Engineer: The target is RNA 2',3'-cyclic phosphodiesterase from Aquifex aeolicus: MKVVRAFVGFFTSKSINEVAERIKKEVDLKIMGKWVEPQNVHMTLQFLGDITEAQAIEVIKNLQEISKKNIPFRIKYKGLGVFPDVKRPRVLWIGVSEGANKLTNLAKEVARLNAKKGIIPKNSKNFVPHVTICRIKSYDRKTLNELLRKYRTVEFGEDEVNKIALISSTLTSVGPIYTVVEEFYLGG

The starting binder is a nanobody: QVQLVESGGGMVQPGGSLRLSCAASGFRFSYYDMSWVRRAPGKGPEWVSTISGSGDYTSYADSVKGRFTISRDNAKNTLYLQMNSLKPEDTALYYCARDLGEYGWGTEFDHWGQGTQVTVSS

Backbone model:
Amino acid sequence: MKVVRAFVGFFTSKSINEVAERIKKEVDLKIMGKWVEPQNVHMTLQFLGDITEAQAIEVIKNLQEISKKNIPFRIKYKGLGVFPDVKRPRVLWIGVSEGANKLTNLAKEVARLNAKKGIIPKNSKNFVPHVTICRIKSYDRKTLNELLRKYRTVEFGEDEVNKIALISSTLTSVGPIYTVVEEFYLGG
Amino acid sequence: QVQLVESGGGMVQPGGSLRLSCAASGFRFSYYDMSWVRRAPGKGPEWVSTISGSGDYTSYADSVKGRFTISRDNAKNTLYLQMNSLKPEDTALYYCARDLGEYGWGTEFDHWGQGTQVTVSS
């Protein structure tokens, strides 16, 4: 049976796509890991895990419905954070200030409609709008703490959220390859 | 269907060793970080250890560092926990969990096994 690893989301604009490379250079190997390439920088609204072609078709139908009911909105990218916390940092990410509530509501709607079709949301309980820039393997604690403090209030840019997509990923030896399966423009 | 089946638990005296295994099926094992979580009697779940999908990064709770080793064999779809220098406070039901990583905000799991009991007592 064919399955794809997929998520619902969108790729970010050029305004923040290169932040990962910039931060990587700034920390100069004192934070090491899998830094996200510009073309892979994205916002995830719902991670689906492995889904079948039949499930993908249902997700696509739901995204089309959602896109008709939502209008574009602005988001502002602000600050750096880590998951789960500074004592065990696994993921370095860019946060959202303006528009965070709208992203959260959109993510909840995506999860709700997919759940009605038996496409189980992996977790949307404590959705935190974020853009991953590094999956951390090792780090210097002082460097990480200083980085988080330095960037806590820095605005990296903004986007207009004007589309949502089903995106598949394939893991290769050099990293993930993301493919847009289907996308829909918001427009009410 | 995702299945996680733990084994290797048992009774052991303090200072002893056990090796837990978790057989995984129904998903592409190497695509997922995996974790061990334990639940002691009368307590909530306690994270023990995590290993990345490729196996190139591991992390441990302070209470087990230096005594426990997490590993995986992606060819056999199996997760392992080698537990050495066991103490009575390690007594717990040990679960294998599929870790959502970045998609679970670093703390969430979407599938659990039934658990295997480890009892450390004289």

How does it sit?

Analyst: All structures and outcomes here are computed predictions, not laboratory measurements. Numbering is sequential along each chain.

In CDR1, Arg28 pairs with target Asp50, and Tyr31 rests on target Arg5 and Leu171. Binder Asp33, Asp56, Asp99 and Glu102 form salt bridges across the target's Arg90, Arg135 and Lys137. In CDR3, Leu100 and Tyr103 cover target Phe47, while Trp105 lies against target Phe83, Asn123, Phe127 and Val128.

Engineer: The first trial combines R28T, S52D and G53S. Arg28 has its salt bridge, while CDR2's Ser52 and Gly53 make no lasting contact. Is this a weaker binder?

Analyst: Not weaker, just about equivalent in the prediction, so the parent sequence stays. The pose shifts, and Thr28 hydrogen-bonds to target Asp50, perhaps compensating for the lost charge pair. Asp52 stays free, and Ser53 grazes target Leu171.

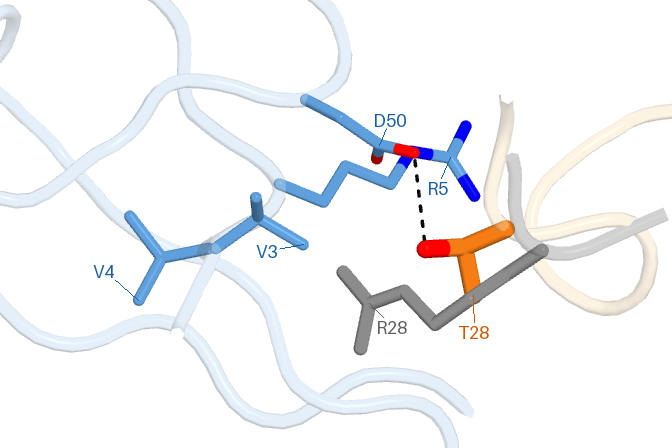
R28T is shown with the old side chain gray, the new one orange, and target Val3, Val4, Arg5 and Asp50 blue. Throughout, dashed lines are the polar contacts of just the one model drawn; the text goes by what most predictions agree on, which may be fewer bonds.

Engineer: Next, R28T comes with G101A, at a CDR3 glycine that brushes target Arg90. Does this bind more tightly?

Analyst: No, predicted binding is probably weaker. Ala101 presses against Arg90, the pose moves, and binder Asp33 loses its bridge to that arginine. Thr28 finds no steady partner, so the variant may suffer from losing both charge pairs.

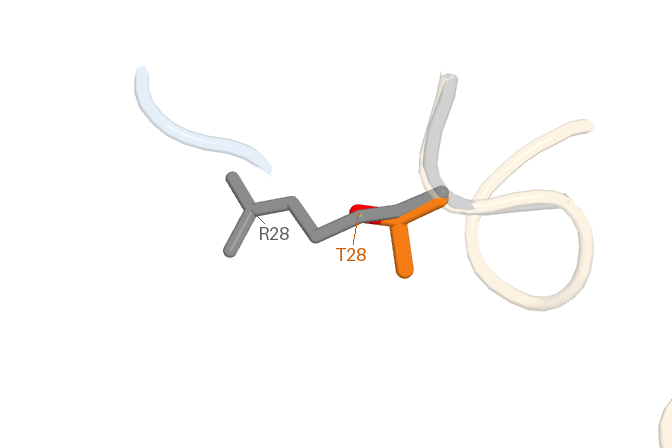
R28T is shown with the old binder laid onto the new pose and no target residue close enough to draw.

Engineer: Can S52D alone, replacing that unengaged serine, out-bind the parent sequence?

Analyst: No, it probably falls short in the model. Asp52 bridges to target Lys34, but binder Glu102 loses its bonds to target Thr132 and Arg135. The new pair may come at the expense of CDR3's fit.

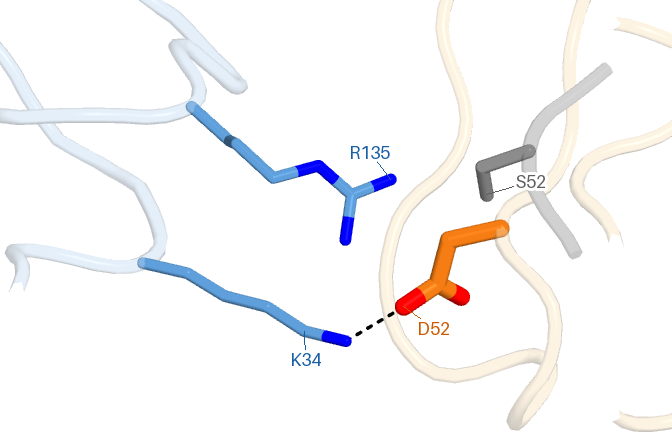
S52D is shown with target Lys34 and Arg135.

Engineer: R28E and W105V replace target Asp50's partner and the tryptophan on target Phe83 and Phe127. Do they reduce the binder's hold?

Analyst: Yes, the predicted hold is greatly reduced, and no reliable pose emerges. Glutamate could repel Asp50, and valine lacks tryptophan's broad surface, but their effects cannot be separated.

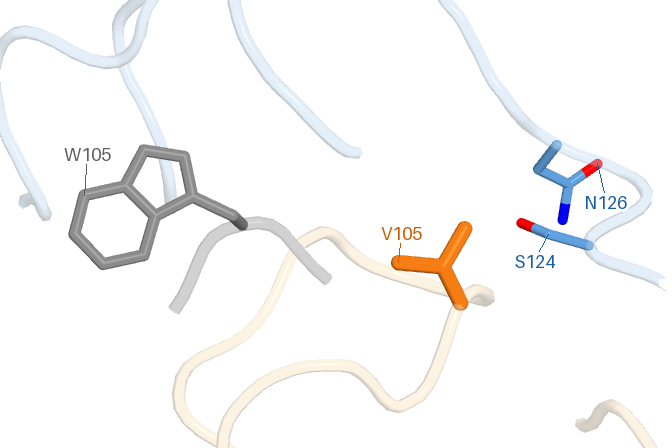
W105V is shown with target Ser124 and Asn126, the old binder laid onto the new pose.

Engineer: Take S59Y and E108D. CDR2's Ser59 only skims target Arg88, and CDR3's Glu108 skims target Asn123. Does the pair hurt or help?

Analyst: It helps predicted binding and gives the new parent sequence. Tyr59 lies on target Arg90 and hydrogen-bonds to the backbone of target Ile136. Asp108 hydrogen-bonds to target Ser124, and binder Tyr57 gains contacts too. Tyrosine's ring and hydroxyl plausibly reach what serine cannot, though either mutation could be responsible.

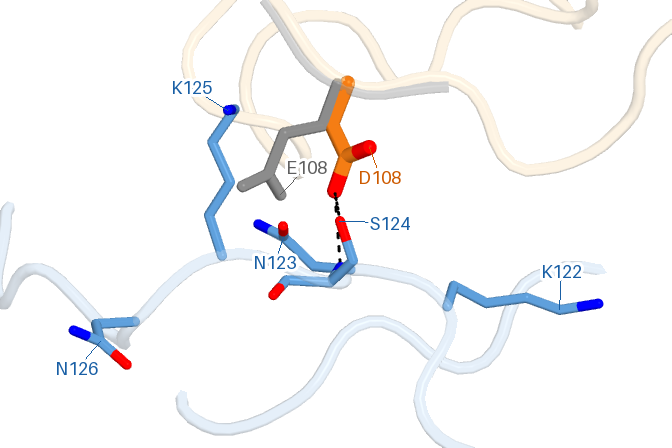
E108D is shown with the target loop from Lys122 to Asn126.

Engineer: Now R28M and D33W. Arg28 pairs with target Asp50, and CDR1's Asp33 with target Arg90 and Arg135. Is the resulting binder weaker?

Analyst: Yes, far weaker by prediction, with no dependable pose. Neither replacement can form a salt bridge, and a bulky tryptophan may fit poorly beside those arginines.

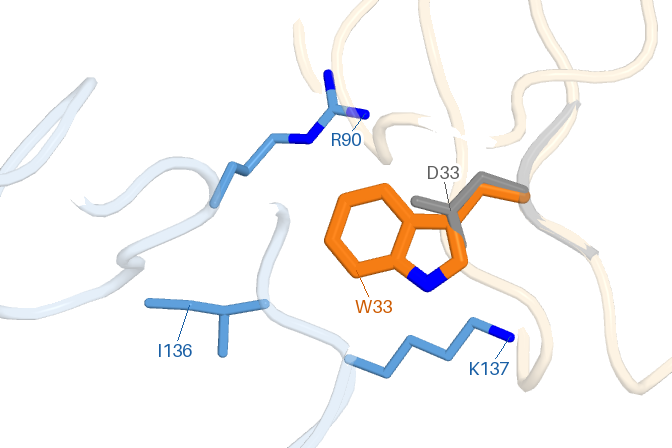
D33W is shown with target Arg90, Ile136 and Lys137, the old binder laid onto the new pose.

Engineer: R28T, Y59D and D108E alter the residues touching target Asp50, Arg90 and Ser124, respectively. Is binding tighter?

Analyst: No, modelled binding is probably weaker. Asp59 bridges to target Arg88 and Glu108 still bonds to Ser124, but Thr28 is unengaged. Tyr59's contacts vanish along with several of binder Tyr57's, which suggests the tyrosines work together.

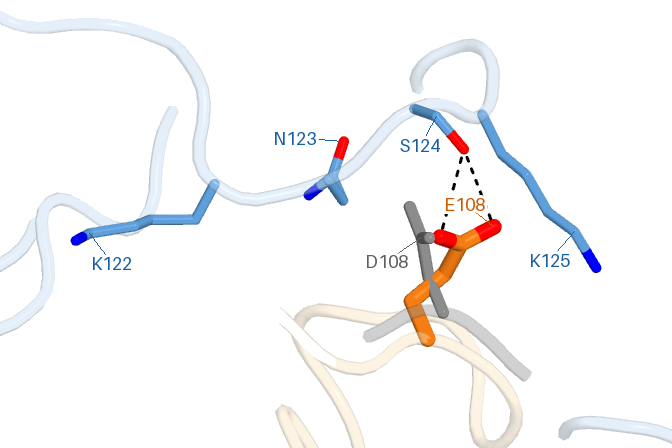
D108E is shown with target Lys122, Asn123, Ser124 and Lys125.

Engineer: The next trial combines R28T, S52D, G53S, L100I and G101A. Arg28 pairs with target Asp50, and Leu100 lies on target Phe47, Lys122 and Asn123. Ser52 and Gly101 graze target Arg135 and Arg90, respectively, and Gly53 is free. Can this out-bind the parent sequence?

Analyst: Yes, slightly, in the prediction, and all these mutations carry forward. In a shifted pose, Thr28 hydrogen-bonds to Asp50 and Ala101 meets target Pro84. Asp52 and Ser53 make only glancing contact, and Ile100 has nothing steady. Binder Tyr31 and Tyr32 gain packing on target Asp50 and Gly49, so a closer CDR1 fit may outweigh the losses in CDR3.

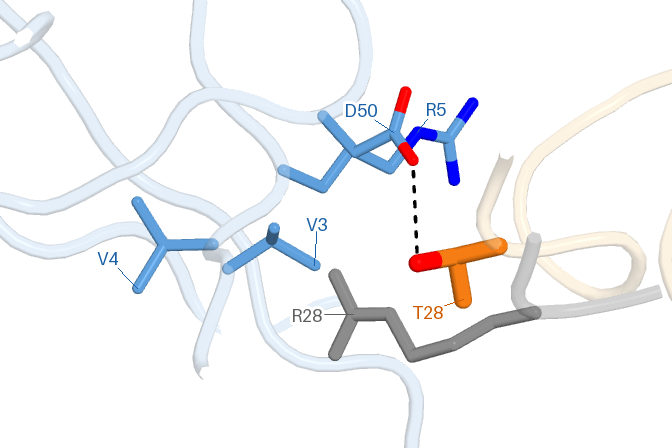
R28T is shown with target Val3, Val4, Arg5 and Asp50.

Engineer: Consider S53P, I100M and D108E. Ser53 brushes target Leu171, Ile100 is unengaged, and Asp108 now bridges to target Arg88. Do they loosen the hold?

Analyst: No, the predicted hold becomes far firmer, making this the parent sequence. Pro53 sits against Leu171, Met100 reaches target Phe47, and Glu108 keeps the bridge. Proline may steady CDR2 beside a nonpolar patch. Methionine, like the original leucine, may reach the aromatic ring more easily than beta-branched isoleucine. Neither is tested alone.

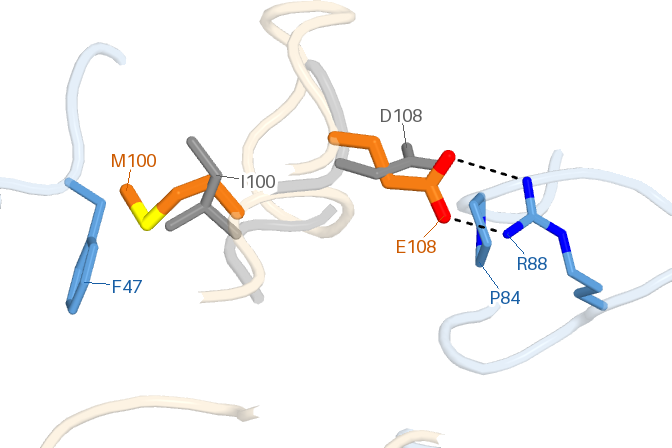
D108E and I100M are shown with target Phe47, Pro84 and Arg88.

Engineer: Then come F27R, P53S and E108D. CDR1's Phe27 hardly reaches target Asp50, while Pro53 and Glu108 have the contacts just described. Does this hurt or help?

Analyst: It hurts predicted binding. Arg27 merely grazes target Met1, Ser53 lets go of target Leu171, and binder Thr28 loses its backbone hydrogen bond to Asp50. Asp108 keeps the salt bridge, so positions 27 and 53 are the likelier causes.

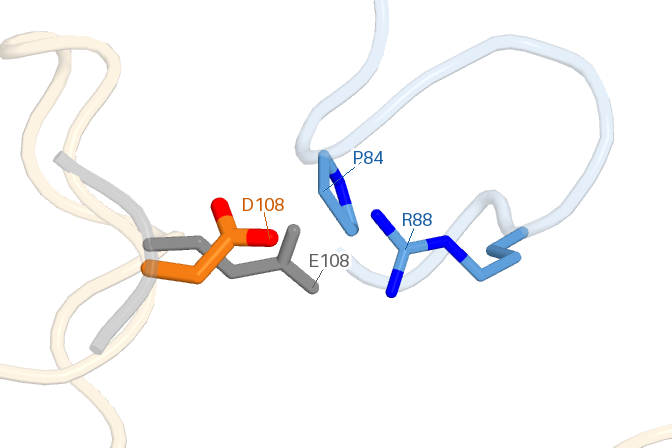
E108D is shown with target Pro84 and Arg88.

Engineer: What about D56E, E108D and F109Y? CDR2's Asp56 now only skims target Lys137, Glu108 pairs with target Arg88, and CDR3's Phe109 has no steady partner. Is this binder weaker?

Analyst: Not weaker, just about equivalent as modelled, so the parent sequence stands. Glu56 bridges to Lys137, Asp108 holds Arg88, and Tyr109 brushes that arginine. Binder Tyr103 loses a hydrogen bond to target Arg5. These small exchanges seem to matter little.

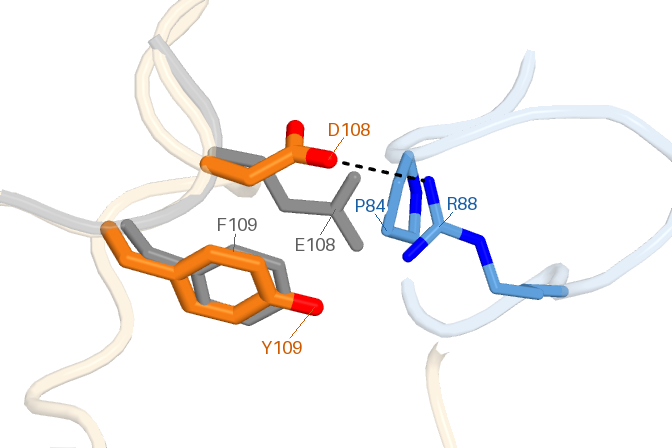
E108D and F109Y are shown with target Pro84 and Arg88.

Engineer: With only D56E and F109Y, at those same scarcely engaged positions, is binding tighter?

Analyst: No, predicted binding is essentially unchanged. Glu56 again reaches target Lys137, and Tyr109 grazes target Arg88. The contacts do not explain why the added bridge brings no gain.

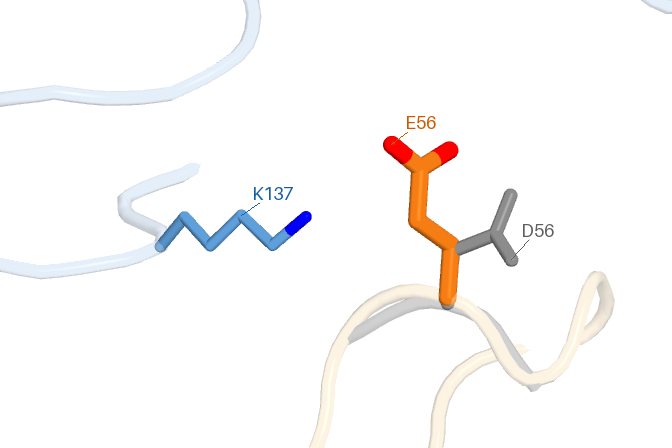
D56E is shown with target Lys137.

Engineer: Can E108D alone, shortening the partner of target Arg88, out-bind the parent sequence?

Analyst: No, it ties in the prediction. Aspartate makes the same bridge, so either acid appears adequate. That points to S53P, I100M or both as the source of the earlier large gain.

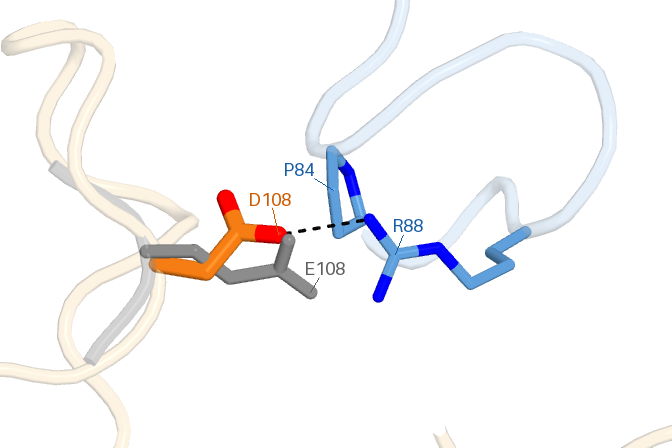
E108D is shown beside target Pro84 and Arg88.

Engineer: Now Y59T and W105S. Tyr59 touches target Arg90 and Ile136. Trp105 now lies against the target's Phe127 and helical Ala107, Lys108 and Ala111, and hydrogen-bonds to its Leu45 backbone. Is the hold reduced?

Analyst: Yes, the predicted hold is greatly reduced. Thr59 still touches Arg90 but loses the bond to Ile136, and Ser105 rests only on target Asn123. Small side chains probably cannot replace the rings' packing and reach. Both trials that remove Trp105 fare very badly, although each includes another mutation.

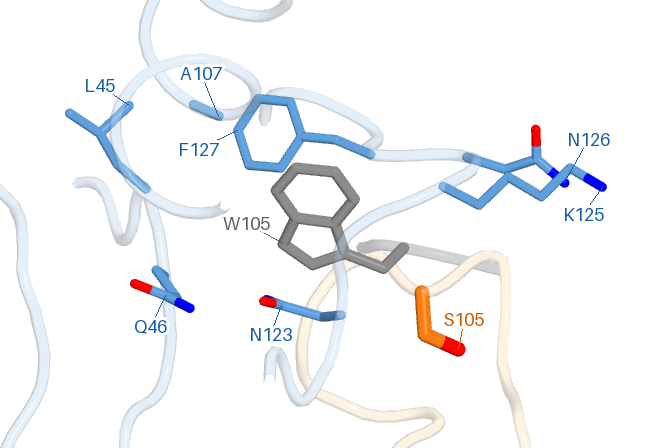
W105S is shown with target residues including Leu45, Ala107, Asn123 and Phe127.

Engineer: Which design comes out best, and what does this target want?

Analyst: The best carries R28T, S52D, G53P, S59Y, L100M and G101A, and is predicted to bind far better than the start: QVQLVESGGGMVQPGGSLRLSCAASGFTFSYYDMSWVRRAPGKGPEWVSTIDPSGDYTYYADSVKGRFTISRDNAKNTLYLQMNSLKPEDTALYYCARDMAEYGWGTEFDHWGQGTQVTVSS

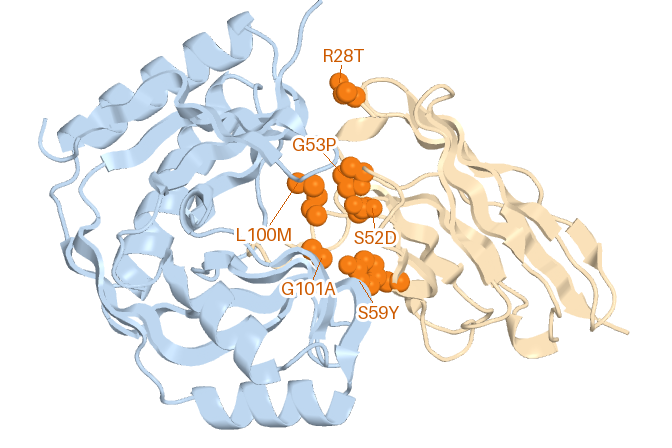
The final complex is shown with the target pale blue, the binder pale orange, and side chains that differ from the start as orange spheres.

Analyst: The predictions favor large aromatics that both pack and hydrogen-bond to the target's backbone, notably binder Trp105 and Tyr59, alongside Tyr31, Tyr32 and Tyr57. They also favor nonpolar side chains that reach their partners, with Pro53 on target Leu171 and Met100 on target Phe47.

Acids at binder positions 33, 99, 102 and 108 meet target Arg88, Arg90 and Arg135, and either acid serves at 108. Thr28 suits target Asp50, but only in some sequence backgrounds.

The predictions argue against shrinking Trp105 or Tyr59, putting bulk at position 33, or placing an acid at 28, though that evidence comes from combined mutations. Extra salt bridges are no shortcut either: those to target Lys34 and Lys137 bring no predicted gain.